The target is the FKBP-type PPIase domain of mouse peptidyl-prolyl cis-trans isomerase FKBP10.

Target sequence: GDFIRYHYNCSLLDGTRLFSSHDYEAPQEITLGANKVIEGLDRGLQGMCVGERRQLIVPPHLAHGENGARGVPGSAVLLFEVELVSRE

Starting minibinder sequence: MPSKVELKKEGDKYIVKIYTKRQGIEYVFPNLTPIADNIYEFDKEEDAKEFVEFAKKVLKQLDQ

Structure prediction before any mutation:
Amino acid sequence: GDFIRYHYNCSLLDGTRLFSSHDYEAPQEITLGANKVIEGLDRGLQGMCVGERRQLIVPPHLAHGENGARGVPGSAVLLFEVELVSRE
Amino acid sequence: MPSKVELKKEGDKYIVKIYTKRQGIEYVFPNLTPIADNIYEFDKEEDAKEFVEFAKKVLKQLDQ
Repeated sequence: GDFIRYHYNCSLLDGTRLFSSHDYEAPQEITLGANKVIEGLDRGLQGMCVGERRQLIVPPHLAHGENGARGVPGSAVLLFEVELVSRE
Repeated sequence: MPSKVELKKEGDKYIVKIYTKRQGIEYVFPNLTPIADNIYEFDKEEDAKEFVEFAKKVLKQLDQ
């Protein structure tokens, strides 16, 4: 997969903010398909054009499942607002 | 125009079309592979109806 840089905001559907790449003053960097992020995010980032913004609706089975994670309730649907910064 | 979700039977397939009201924002459901922009195809009516209900709930919450 491609090496990408992207920004994201992660929230619950009710608007509760959970995480943001903007808190780190730099975009996130991953190789797509390398299991570095939850499956829903990996799938949602594939095929984006540089500068494109997407709203990804990630069900729990493609995220943290019934048990959740630190800061993420179990069985949560996650909203990711993503922007592709670059692709190599 | 408000976001909406339509279900139509086409031959032996069930077609769900999603209309979104927000310009410049695309809502992507990564657990499904669409057959065209915002158009999803199902073999079984039960699966299509389940997706319709999920999508309606999501869009209603996001549109507020």

Every structure and every effect on binding described here is a computed prediction, not a measurement.

## Variant 1: Y27→K

What happens when Y27→K puts a lysine in the binder's third strand?

The variant ranks worse than the starting design, which is kept. A flexible, charged side chain replaces an aromatic one, but neither design is placed reliably on the target, so contacts cannot explain the drop.

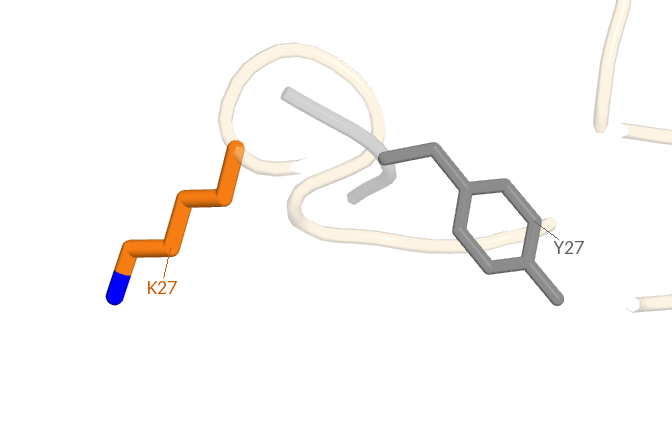
Binder Y27→K, with the old binder laid onto the new pose; old side chains are gray, new ones orange and target residues blue, though none is near enough to appear here. Only one of the repeated predictions is pictured each time, with dashes for its possible hydrogen bonds; the description keeps to bonds found in a majority of the models.

## Variant 2: P30→F

Does P30→F, in a binder loop, improve on the start?

No, this replacement is expected to hurt. Phenylalanine offers more hydrophobic surface and removes proline's restraint on the backbone, but with the binding mode still uncertain, the cause is unknown.

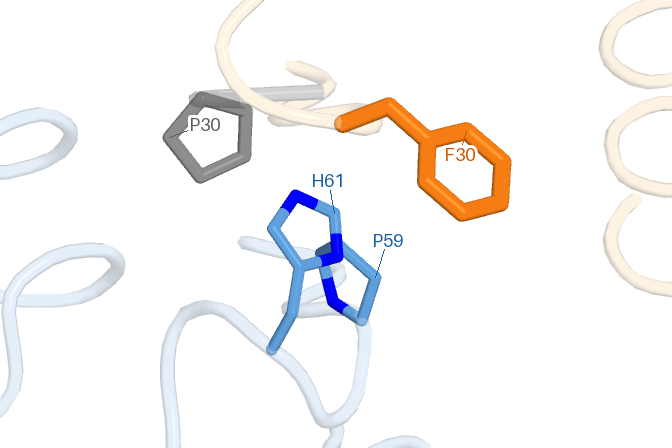
Binder P30→F near target P59 and H61, with the old binder laid onto the new pose.

## Variant 3: L62→S

How does the design fare with L62→S in the binder's helix?

It is a poorer predicted binder. Serine is less hydrophobic than leucine and less inclined to form a helix, which might matter, although there are no dependable contacts to support that reading.

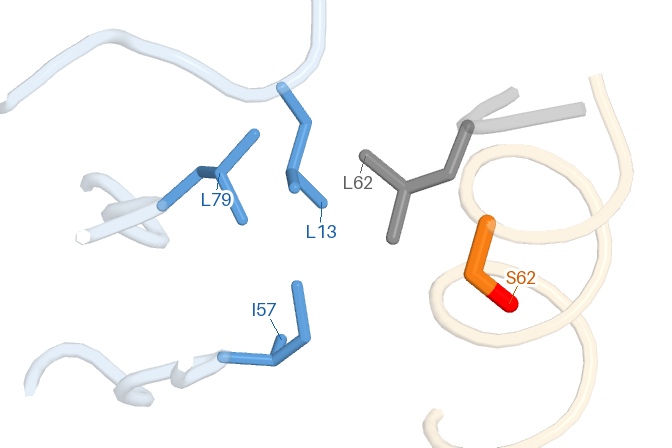
Binder L62→S with target L13, I57 and L79.

## Variant 4: I25→N and V28→E

What follows from making the binder's third strand more polar with I25→N and V28→E?

The ranking is essentially unchanged. Trading two branched hydrophobic side chains for an amide and an acid leaves the binder without a settled place on the target. The start remains the best design so far.

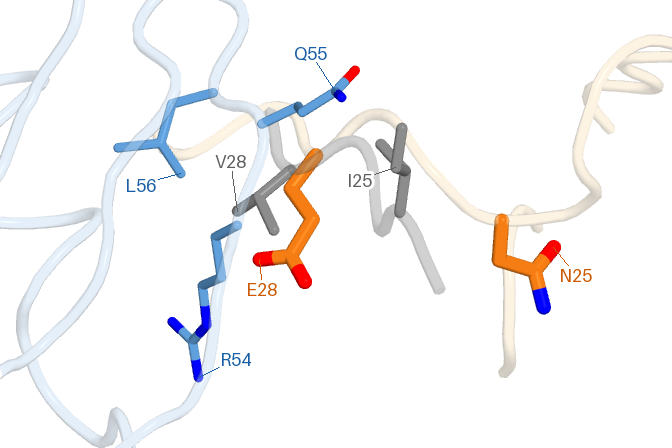
Binder I25→N and V28→E with target R54, Q55 and L56.

## Variant 5: N31→I and F54→I

Are N31→I in a binder loop and F54→I in its helix expected to help or hurt?

Together they are expected to hurt, and neither is kept. The loop loses a polar group and the helix an aromatic ring. The docking is too uncertain to show which change matters.

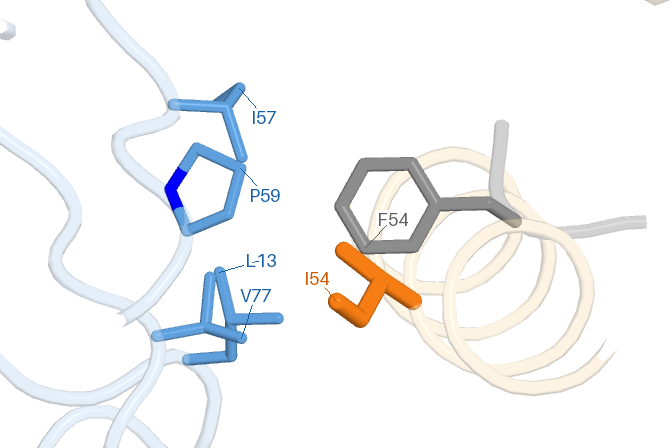
Binder F54→I with target L13, I57, P59 and V77.

## Variant 6: G11→N and Y27→F

How does the binder rank with G11→N in a loop and Y27→F in the third strand?

It ranks far better and becomes the best design so far, with both replacements carried forward. The binder now takes a well-defined position, in which its F27 rests against target I57 and its N11 makes no lasting contact with the target.

Phenylalanine is tyrosine without the hydroxyl, a group that is costly to bury without a hydrogen-bond partner. A purely nonpolar ring plausibly suits I57 better, which also fits the poorer result with lysine. Still, an indirect contribution from N11 cannot be excluded.

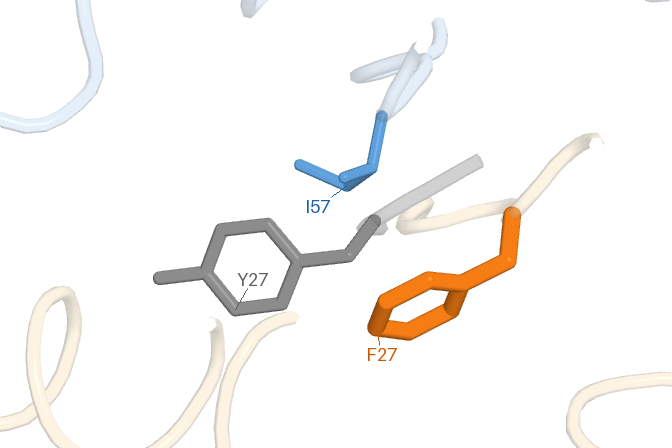
Binder Y27→F beside target I57, with the old binder laid onto the new pose.

## Variant 7: F29→T and V58→L

What do the binder replacements F29→T and V58→L do to this interface?

The modelled interaction gets much weaker, and the defined binding mode disappears. In the best design so far, binder F29 lies against target P59 and H61 and makes a backbone hydrogen bond to target R43, while binder V58 meets target L13 and I57.

Threonine may be too small and polar to stand in for the ring, and leucine may crowd a spot that valine fits. Either or both could be responsible.

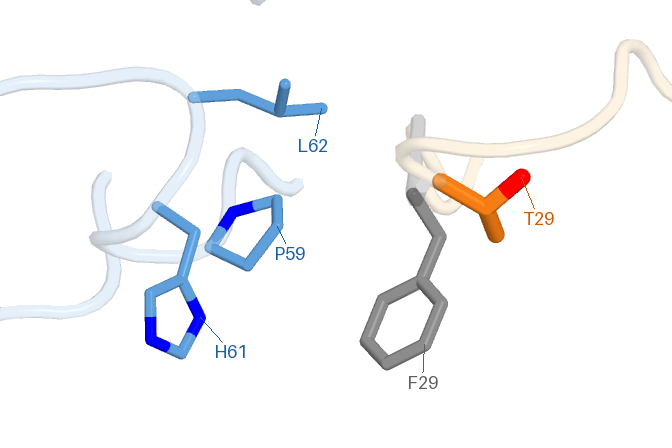
Binder F29→T with target P59, H61 and L62.

## Variant 8: R22→L and V58→W

Suppose the binder takes R22→L in a loop and V58→W in the helix: where does it rank?

It ranks far worse. Binder R22 only grazes target Q55, and L22 has no persistent contact. Binder W58 reaches target L13 and I57 just as valine does, but elsewhere binder E26 loses its packing and salt bridge with target R54, and binder F29 loses its backbone hydrogen bond to target R43.

The bulky indole may shift the binder on the target, though its effect cannot be separated from the loss of arginine.

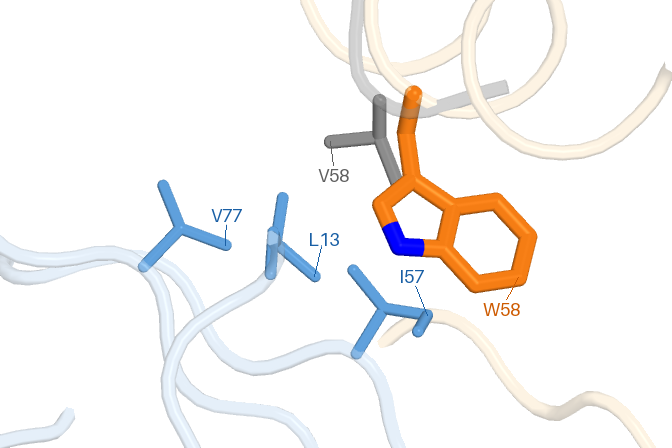
Binder V58→W with target L13, I57 and V77.

## Variant 9: E26→G

What is the effect of E26→G, which removes a side chain from the binder's third strand?

The modelled interaction gets stronger, and G26 is carried forward. Binder E26 touches target R54 and L56 and forms a salt bridge with R54. Glycine gives these up but keeps the backbone hydrogen bonds to target Q55 and I57. Meanwhile, binder I25 gains contact with target I57, and binder F29 loses its hydrogen bond to target R43.

The salt bridge thus appears dispensable. One interpretation is that removing the side chain lets the binder and target strands fit together more comfortably.

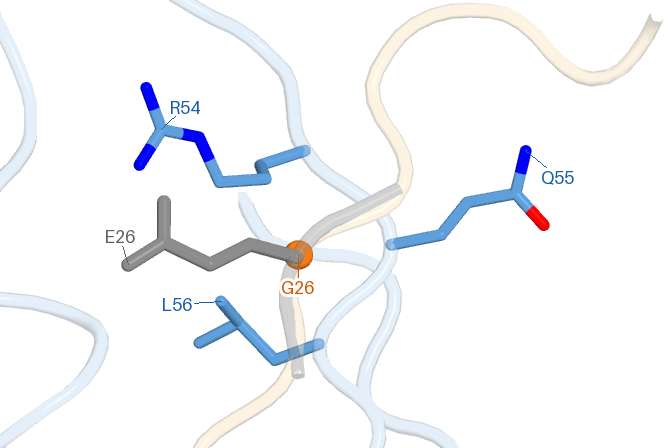
Binder E26→G with target R54, Q55 and L56.

## Variant 10: V28→Q

Does V28→Q, further along the same binder strand, change the prediction?

It makes little difference, so valine stays. Binder V28 contacts target G40, R43, V58 and L62, whereas Q28 contacts target G40, I57 and V58. Both pair with the backbone of target I57.

Binder F29 regains its hydrogen bond to target R43, while binder P30 loses touch with target L62. These gains and losses may roughly cancel.

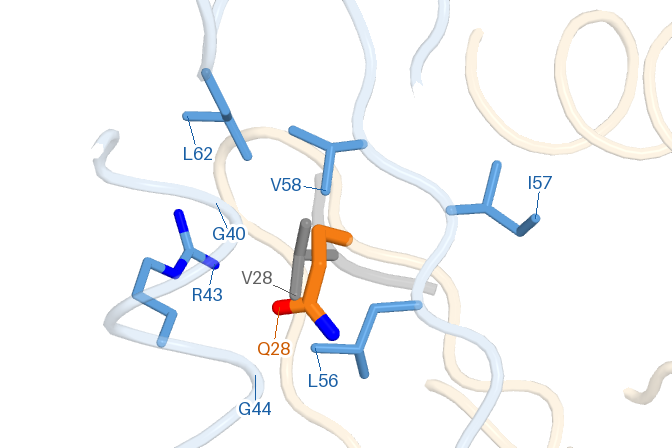
Binder V28→Q with target G40, R43, G44, L56, I57, V58 and L62.

## Variant 11: M1→L and V28→L

What about V28→L, combined with M1→L at the binder's N-terminus?

This is a better predicted binder, and both replacements join the best design so far. Binder L28 keeps the backbone bond to target I57 and the contacts with target G40 and R43, while exchanging target V58 and L62 for G44 and L56. Binder Q23 loses a backbone hydrogen bond to target Q55.

Position 1 has no stable target contact with either side chain, so L28 is the likelier cause, although it is not tested alone. Its longer nonpolar side chain may better fill the space beside the glycines of the target's helix.

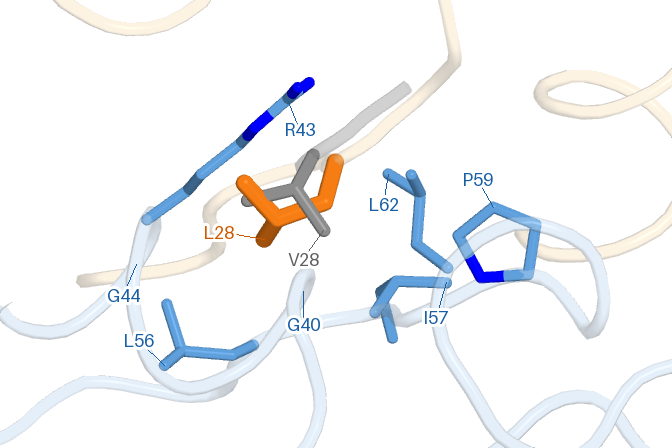
Binder V28→L with target G40, R43, G44, L56, I57, P59 and L62.

## Variant 12: R22→P and Q61→M

How do R22→P in a binder loop and Q61→M in the helix affect the ranking?

The variant ranks far worse. In the best design so far, binder R22 hydrogen-bonds to target Q55, and proline loses that bond. Binder M61 sits against target L13 as glutamine does. New contacts appear, from binder I25 to target Q55 and from the backbone of binder L32 to target R43, but evidently do not compensate.

The lost bond or a loop distorted by proline could explain the drop, but methionine may share the blame.

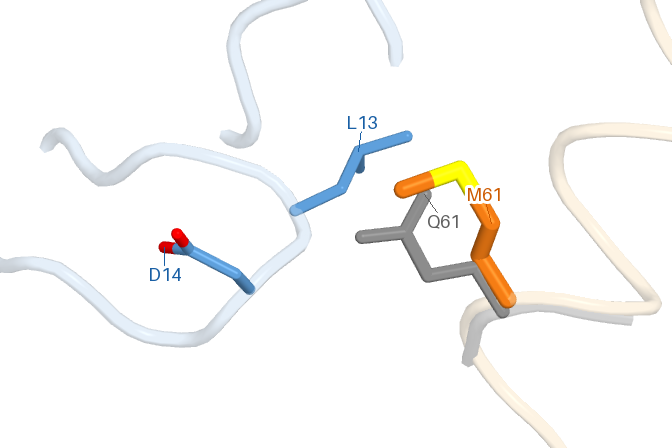
Binder Q61→M with target L13 and D14.

## Variant 13: F27→Y and F29→V

What results from changing two binder phenylalanines through F27→Y and F29→V?

The result is a much poorer predicted binder, with no reliable placement on the target. Before the change, binder F27 touches target I57 and binder F29 touches target P59.

Restoring the hydroxyl reverses part of variant 6, and removing the ring at position 29 echoes variant 7. The pattern suggests that both phenylalanines matter, without isolating either.

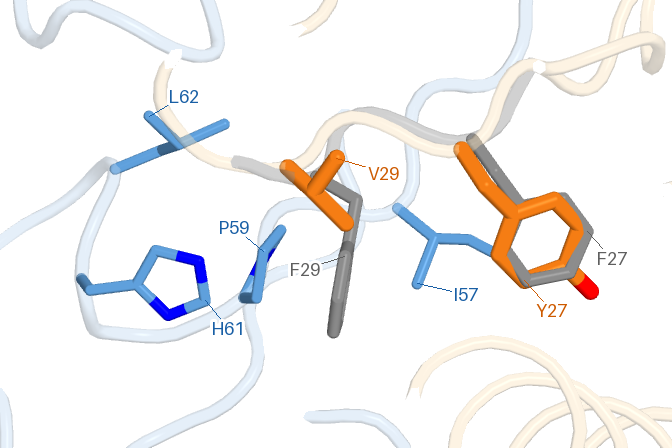
Binder F27→Y and F29→V with target I57, P59, H61 and L62.

## Variant 14: Q23→N and I25→Y

Does the modelled interaction get stronger or weaker with binder Q23→N and I25→Y?

It gets far weaker. Binder position 23 only brushes target Q55 with either amide. Binder I25 contacts target I57, while Y25 also reaches target Q55 and L79 and hydrogen-bonds to Q55. However, binder R22 loses its own bond to Q55, and binder L28 loses contact with target G44.

Tyrosine may win its local contacts by disturbing the wider fit, though the shorter side chain at position 23 could also contribute.

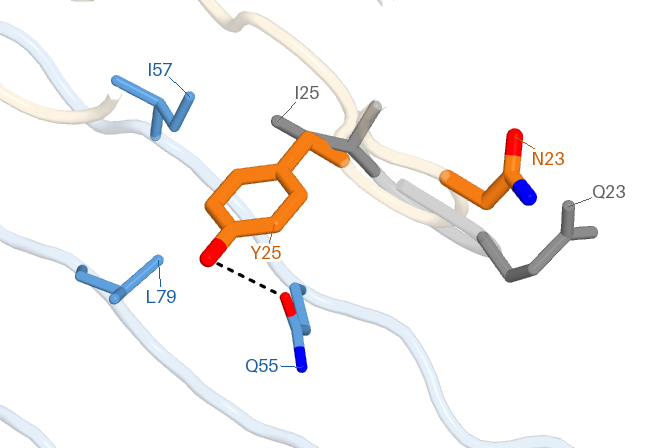
Binder Q23→N and I25→Y with target Q55, I57 and L79.

## What the predictions favor

The best design overall is variant 11, which carries M1→L, G11→N, E26→G, Y27→F and V28→L and ranks far better than the start.

Final sequence: LPSKVELKKENDKYIVKIYTKRQGIGFLFPNLTPIADNIYEFDKEEDAKEFVEFAKKVLKQLDQ

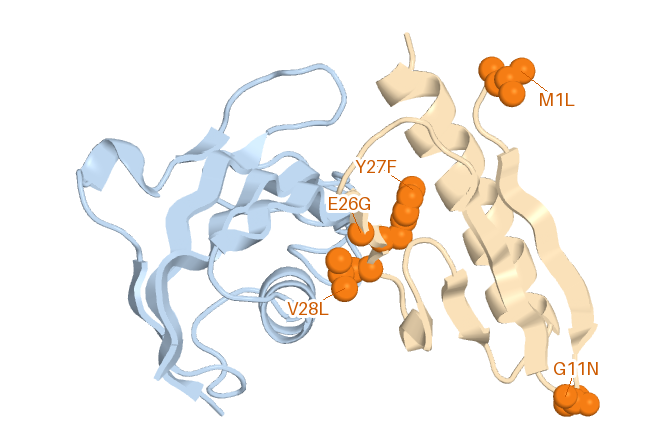
The final complex, with the target pale blue, the binder pale orange and side chains that differ from the start as orange spheres.

The predictions favor a binder that pairs its backbone with the target strand at Q55 and I57, here through binder G24, G26 and L28. Glycine is preferred to glutamate at position 26, even at the cost of a salt bridge. At position 28, leucine appears the best of the side chains tried against the target's helix. Binder R22 adds a hydrogen bond to target Q55.

Around this pairing, the favored surface is mostly nonpolar. Binder I25, F27, F54 and V58 gather around target I57, with a hydroxyl-free ring apparently preferred at 27. Binder F29 and P30 cover the target loop at P59, H61 and L62, and binder V58 and Q61 meet target L13.

The binder changes to avoid are lysine or tyrosine at 27, small side chains at 29, larger ones at 25 or 58, and loss of arginine at 22. Most of these cautions come from paired replacements, so the blame on any single position remains an inference.